# Binding a PDZ domain with an antibody Fv

The target, a PDZ domain-containing protein from jawed vertebrates: MAQDQDGHRQQDSHVMQAVSLNDMECDHLAALATRQVKIKRDPVYGFGFIAGGEKPVIVRAVSPGGPSEGRLIPGDQILAINDEGVSSVPRERVIDLVR

The starting antibody: VH: QITLKESGPTLVKPTQTLTLTCTVSGFSLTYYGVNWIRQPPGKALEWLGVINYDDTTNYNAAFMSRLTITKDNSKNQVVLTMNNMDPVDTATYYCARNGPEIGASYFDYWGQGTLVTVSS VL: DIQMTQSPSSLSASVGDRVTITCKASQDILHLLAWYQQKPGKAPKLLIYDASTRATGVPDRFSGSGYGTDFTFTISSLQPEDIATYFCQQYVLYPATFGQGTKLEIK

A model of the two together, with the target as the first chain:
């Protein structure tokens, strides 16, 4: 039903697994803090986050009022996108998955 | 060496359609978004829109009724089409690449720009 | 849309002077602000992104600071080649918006 007929359009939402590692003394709690979030593209905000680095990619900013507010926070490591693990992959693969 | 270069007509009559091509080198359009920004003489820069690495587009609402941005990844080309040109659309038009962070919309490399004059 | 307001609109200074330009956003933009240099007849060149991070190859005399709505761009010791117009730009939400520019001249 939601299939793009043009074949050029990407998914307007992605499911991500993210973990906050703001406190290194709580490494065993990081696995318990893993979250699965769905981020939907917005015409004004896009996905509403900026992320850089790799292995893993780290969230650097989350736009107030955007689709990632309340879902991602600065410092989150992106562990998986659409059920594919990305903690050890190059940045280009991460880009391919968020298409 | 990362480069972007705008090409297309420099004179357009009112009501005609403007088509500009940005040819890029040194990076892949499958990994970076490319934006169109214009600068009327003596005025501030105006962002027109972007075609993202995932082929989605975002347009400035002020222009979206007459603006289309497309690309051909294999030709390294991004094309701006702007309908119903008016003398107030006279400006230097730039294409520019998004910075490398996912989601970033600052512009780390710019083309040299092309002046488009709209007059009878 | 987020309005970006720069001060001053123009500025004259001597070689070696410390130059400061401010940019105010109409709403919170976090640290998602860039500064550009544009010399006459040329395209803008990125100097600073994320409010304070220098782009590759940008001399140390260029710096930026700020968070939220109030941002500052500084040239610590003005050089003759720094004659240009300087713009700020926010990238927290679409459309990207720019300040009106600050024209810098050498006395």

Antibody residues are marked HC (heavy chain) or LC (light chain), and unmarked residues belong to the target. Numbering runs sequentially along each chain.

The site spans strands (F49 to G52, R60 to V62), a helix (R91 to V98) and loops carrying R41, V44, Y45, F47, S63, P64 and R99. CDR-H3 lies between strand and helix, CDR-H1 and CDR-H2 meet the helix, and the light chain covers strands and loops.

All structures and binding outcomes here are computed, not measured. Each variant is compared with its parent, the best design so far.

## CDR-H3 and the loops beside it

Problem: Does HC I102P with LC H31N help or hurt predicted binding?

Solution: It hurts greatly. HC I102 rests against F49, V94 and I95 and forms a backbone hydrogen bond with A51, while LC H31 only grazes R60 and A61. The variant cannot be placed reliably. Proline lacks an amide hydrogen and may disrupt the backbone pairing, though the mutations are not tested separately.

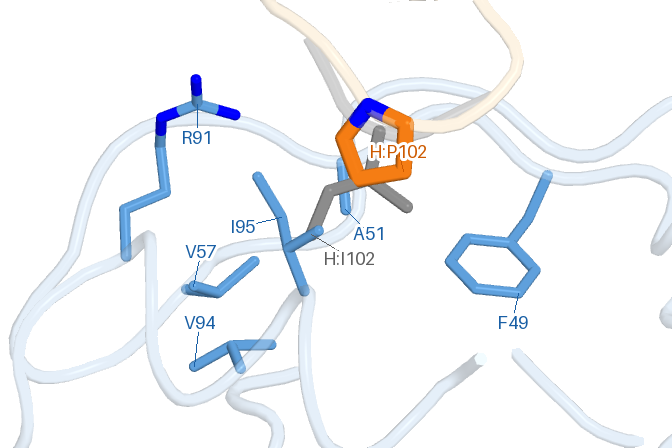
HC I102P laid onto the parent's pose near F49, A51, V94 and I95, with the old side chain gray, the new orange and target residues blue. Each close-up shows one of several predicted models, with close polar atoms joined by dashes; the description keeps to bonds found in a majority of the models.

Problem: What does HC Y32Q do to predicted affinity?

Solution: It leaves it about unchanged, so the parent stays. The tyrosine only brushes R91, and glutamine makes no lasting contact, suggesting that the ring contributes little here.

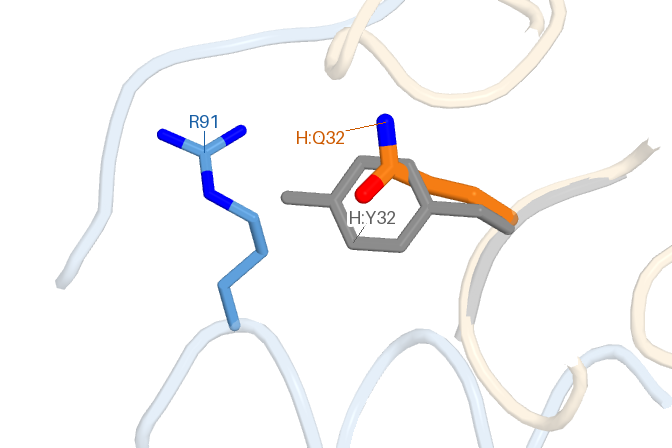
HC Y32Q beside R91.

Problem: What is the predicted binding consequence of HC D54P with LC V92W?

Solution: Decline. HC D54 forms a salt bridge with R41 and touches R99, while LC V92 lies against S63 and hydrogen-bonds to it through the backbone. The variant's pose is uncertain. Losing the charge, crowding S63 with tryptophan, or both could be responsible.

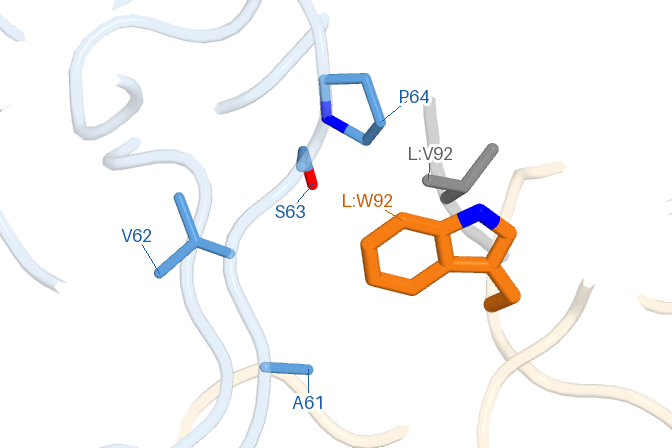
LC V92W near A61, V62, S63 and P64.

## The target's strands and helix

Problem: Is HC E101K predicted to bind at least as well as the parent?

Solution: No, it falls far short. The glutamate lies along I50, A51 and G52 and pairs with the positive charge of R60. Lysine yields no dependable pose, plausibly because it turns that attraction into repulsion.

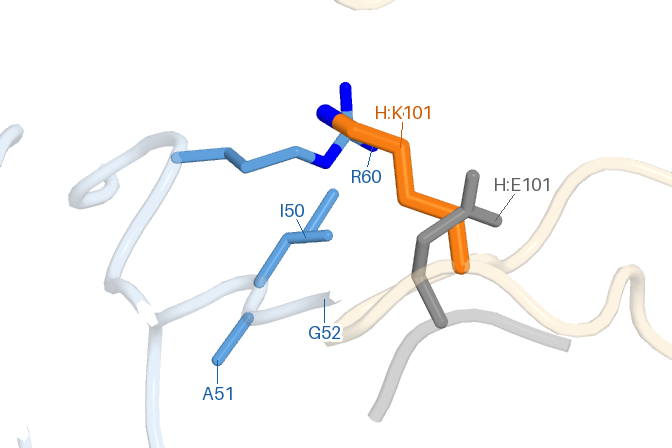
HC E101K laid onto the parent's pose beside I50, A51, G52 and R60.

Problem: What would you expect HC Y31S with HC E101R to do to binding strength?

Solution: Probably weaken it greatly. Arginine again puts a positive charge by R60, while serine removes the HC Y31 ring that covers E92, I95 and D96 on the helix. No clear pose emerges, and either change could contribute.

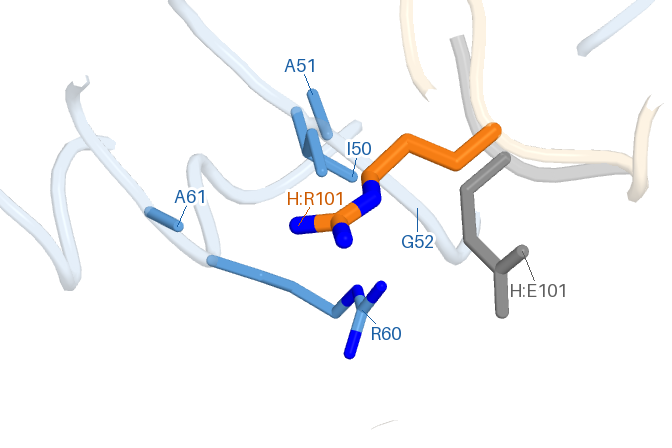
HC E101R laid onto the parent's pose near I50, G52 and R60.

Problem: Does HC P100S with HC G103L help or hurt modelled binding?

Solution: It hurts greatly. The HC P100 backbone hydrogen-bonds to R91, and HC G103 skims F49 and I50. Exchanging rigid proline and flexible glycine together may reshape CDR-H3, but the variant's contacts are too uncertain to tell.

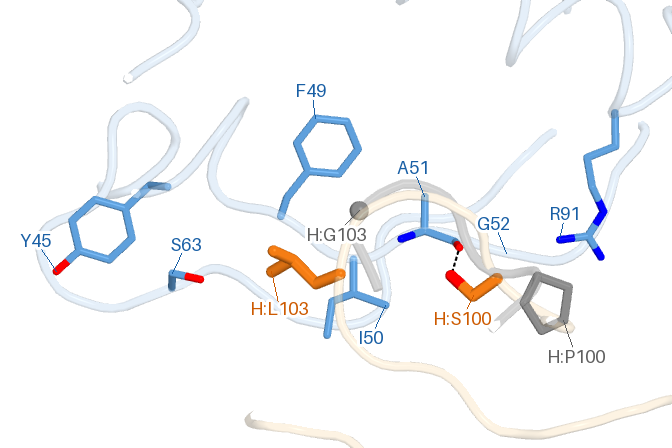
HC P100S and HC G103L with F49, I50 and R91.

Problem: What does HC Y31D with HC D54E do to computed affinity?

Solution: It lowers it, leaving the pose unresolved. Aspartate replaces a packing ring with negative charge near the acidic E92 and D96. Glutamate keeps the charge of HC D54, but its extra length may suit R41 less well. The two effects cannot be separated.

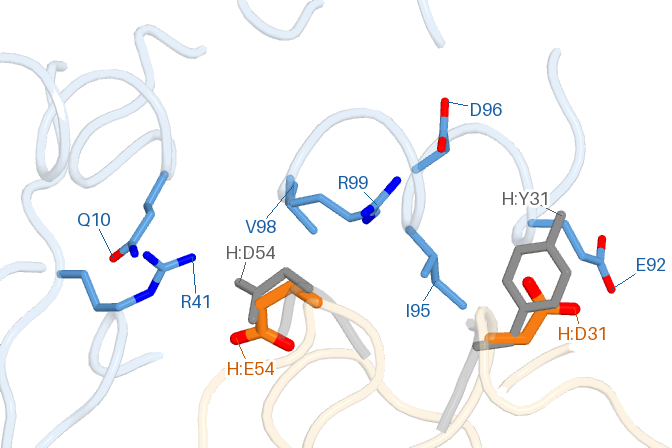
HC Y31D and HC D54E with R41, E92, I95, D96 and R99.

Problem: What verdict describes the predicted effect of HC I102W with LC L30M on binding?

Solution: Decline. Tryptophan may be too bulky for the space that isoleucine fills among F49, V94 and I95. Methionine also replaces a leucine resting on P64, and without a reliable pose the cause stays open.

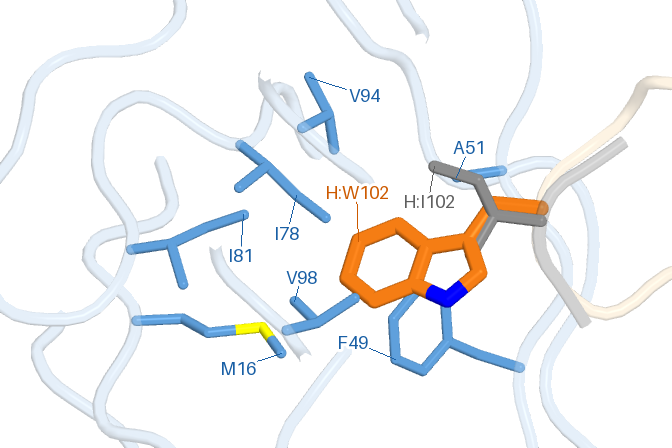
HC I102W among F49, A51, V94 and V98.

## The R41 to F47 loop and the helix face

Problem: Does HC G103D at least match the parent's predicted binding?

Solution: Yes, and it surpasses it, replacing the starting design as parent. Where glycine hardly reaches F49 and I50, aspartate forms a salt bridge with R41 and sits against F47. A short acidic side chain appears to suit this spot by complementing the arginine.

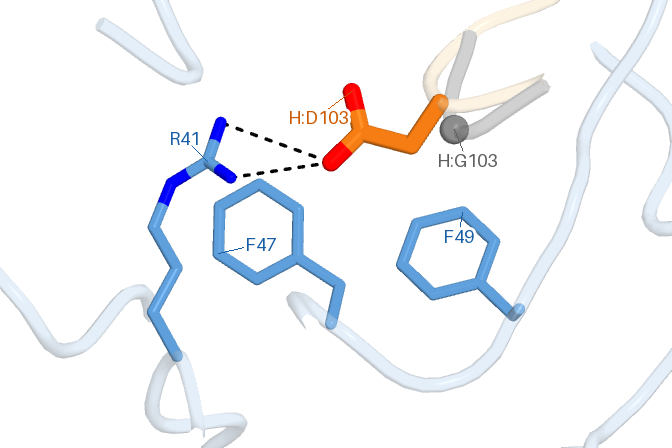
HC G103D with R41, F47 and F49.

Problem: How would you expect HC T30I with HC Y53L to affect binding strength?

Solution: Probably weaken it sharply. Both parent residues hydrogen-bond to R99 through their backbones, and HC Y53 also bonds to R41 and leans on I95 and V98. The variant has no trustworthy pose. Losing the tyrosine's ring and hydroxyl is a plausible cause, though HC T30I may share it.

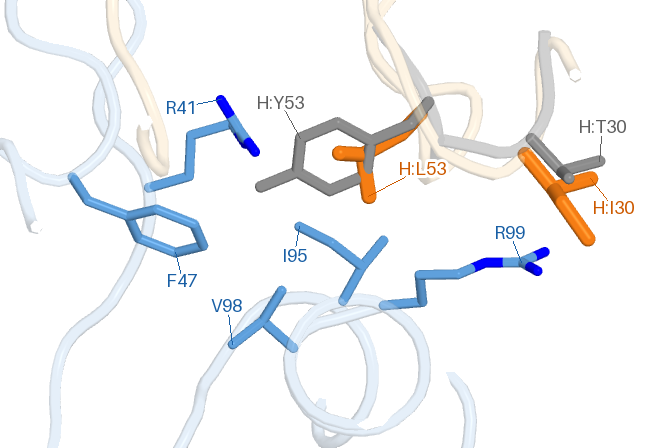
HC T30I and HC Y53L with R41, I95, V98 and R99.

Problem: Is HC Y31T with HC D103N predicted to help or hurt binding?

Solution: Hurt. Threonine keeps the backbone bond to R91 and the contacts with E92 and I95, but loses the tyrosine's packing and hydrogen bond with D96. Asparagine trades the R41 salt bridge and F47 contact for a hydrogen bond to the F49 backbone. Both reach and charge may matter.

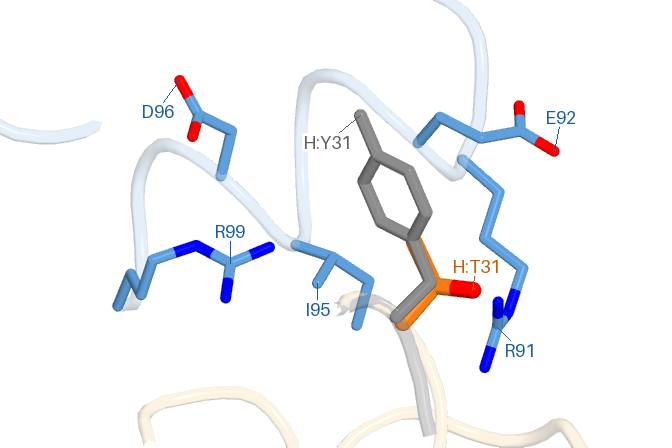
HC Y31T beside R91, E92, I95 and D96.

Problem: What does HC S105K with LC L93R do to predicted affinity?

Solution: It raises it, and both mutations are carried forward. Serine has no stable contact, whereas the longer lysine hydrogen-bonds to the Y45 backbone. Arginine preserves leucine's packing against V44 and Y45 and adds a hydrogen bond to Y45. HC D103 also gains a backbone pairing with F49. Long side chains with polar tips seem to suit this loop, though neither mutation earns the credit alone.

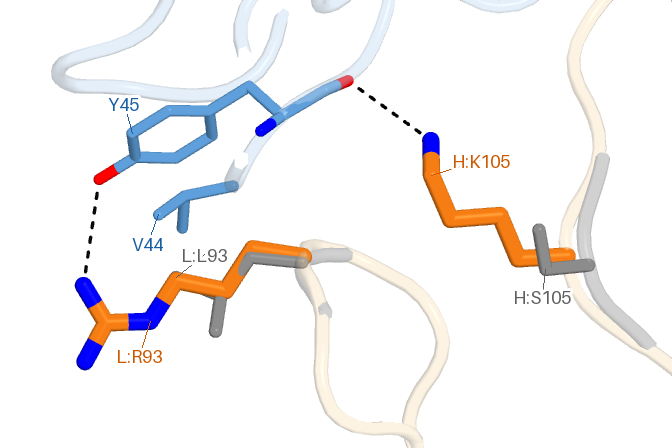
HC S105K and LC L93R with V44 and Y45.

## The helix and the R60 to P64 stretch

Problem: What change in binding is predicted for HC P100I with LC H31F?

Solution: None, or nearly so, and the parent stays. Isoleucine keeps the backbone bond to R91, which evidently does not require proline. Phenylalanine touches R60 as well as the A61 that histidine contacts, while HC D103 loses its backbone bond with F49. The gain and loss may offset each other.

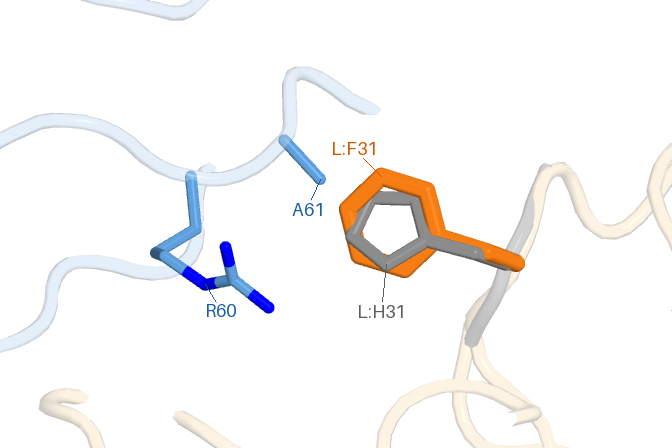
LC H31F beside R60 and A61.

Problem: With the parent's predicted binding as the bar, does HC T30D with LC L30I clear it?

Solution: Yes, it exceeds it and becomes the parent. Aspartate keeps threonine's backbone bond to R99, and isoleucine sits on P64 as leucine does. These unchanged contacts do not explain the gain.

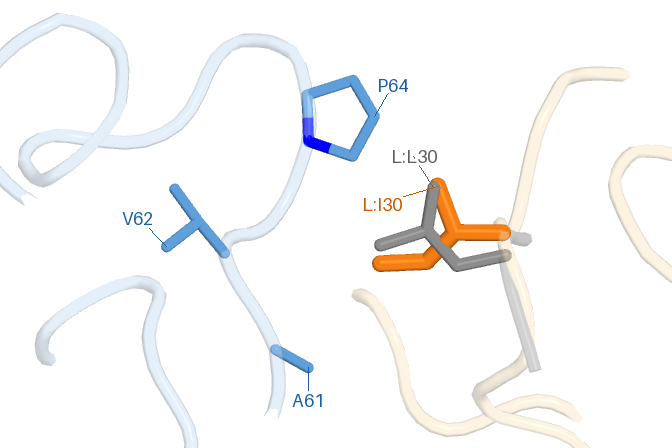
LC L30I near A61, V62 and P64.

Problem: What, if anything, would you expect HC Y53V with HC E101V to do to binding?

Solution: Probably weaken it greatly, so neither mutation is kept. HC V53 retains the backbone bond to R99 but no longer reaches I95 or V98. HC V101 still lies along I50, A51 and G52, as does the glutamate, which has no R60 salt bridge in this parent. HC I102 loses I95 and HC A104 loses I50, although HC D103 gains a bond to the F47 backbone. Thinner hydrophobic packing may explain the pair's effect.

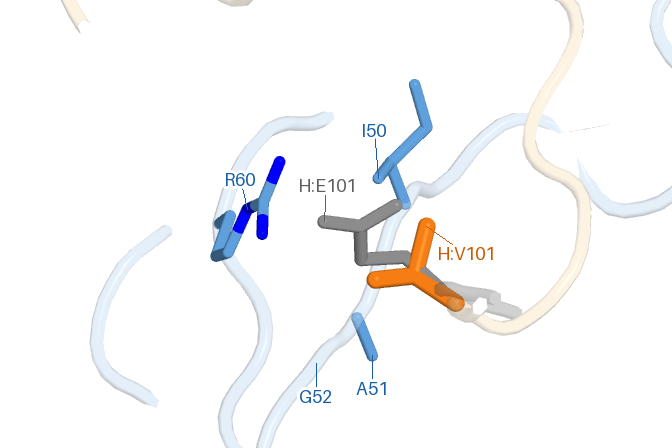
HC E101V beside I50, A51, G52 and R60.

## The whole interface

The best design carries HC T30D, HC G103D, HC S105K, LC L30I and LC L93R, and is predicted to bind far better than the start.

Its sequence: VH: QITLKESGPTLVKPTQTLTLTCTVSGFSLDYYGVNWIRQPPGKALEWLGVINYDDTTNYNAAFMSRLTITKDNSKNQVVLTMNNMDPVDTATYYCARNGPEIDAKYFDYWGQGTLVTVSS VL: DIQMTQSPSSLSASVGDRVTITCKASQDIIHLLAWYQQKPGKAPKLLIYDASTRATGVPDRFSGSGYGTDFTFTISSLQPEDIATYFCQQYVRYPATFGQGTKLEIK

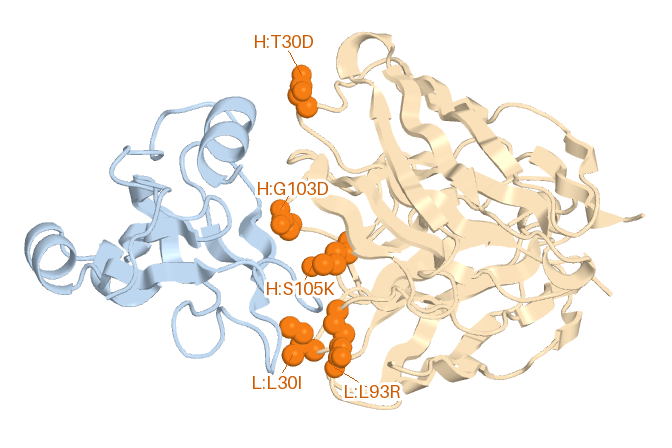
The final complex, with the target pale blue, the antibody pale orange and side chains that differ from the start as orange spheres.

The predictions favor a CDR-H3 that pairs its backbone with F49 and A51, with glutamate at HC 101, a medium-sized hydrophobic isoleucine at HC 102 and aspartate at HC 103. They favor acids facing the target's arginines, with HC D54 and HC D103 at R41 and LC D50 at R60, and tyrosines at HC 31 and HC 53 covering the helix.

At the edges, they favor long basic side chains at HC 105 and LC 93 near Y45, and HC D30 together with LC I30, each supported only as a pair. HC 32, HC 100 and LC 31 appear to tolerate some change.

The clearest thing to avoid is positive charge at HC 101. Paired mutations also argue against proline or tryptophan at HC 102, smaller replacements for HC Y31 and HC Y53, and disturbing the aspartates that meet R41.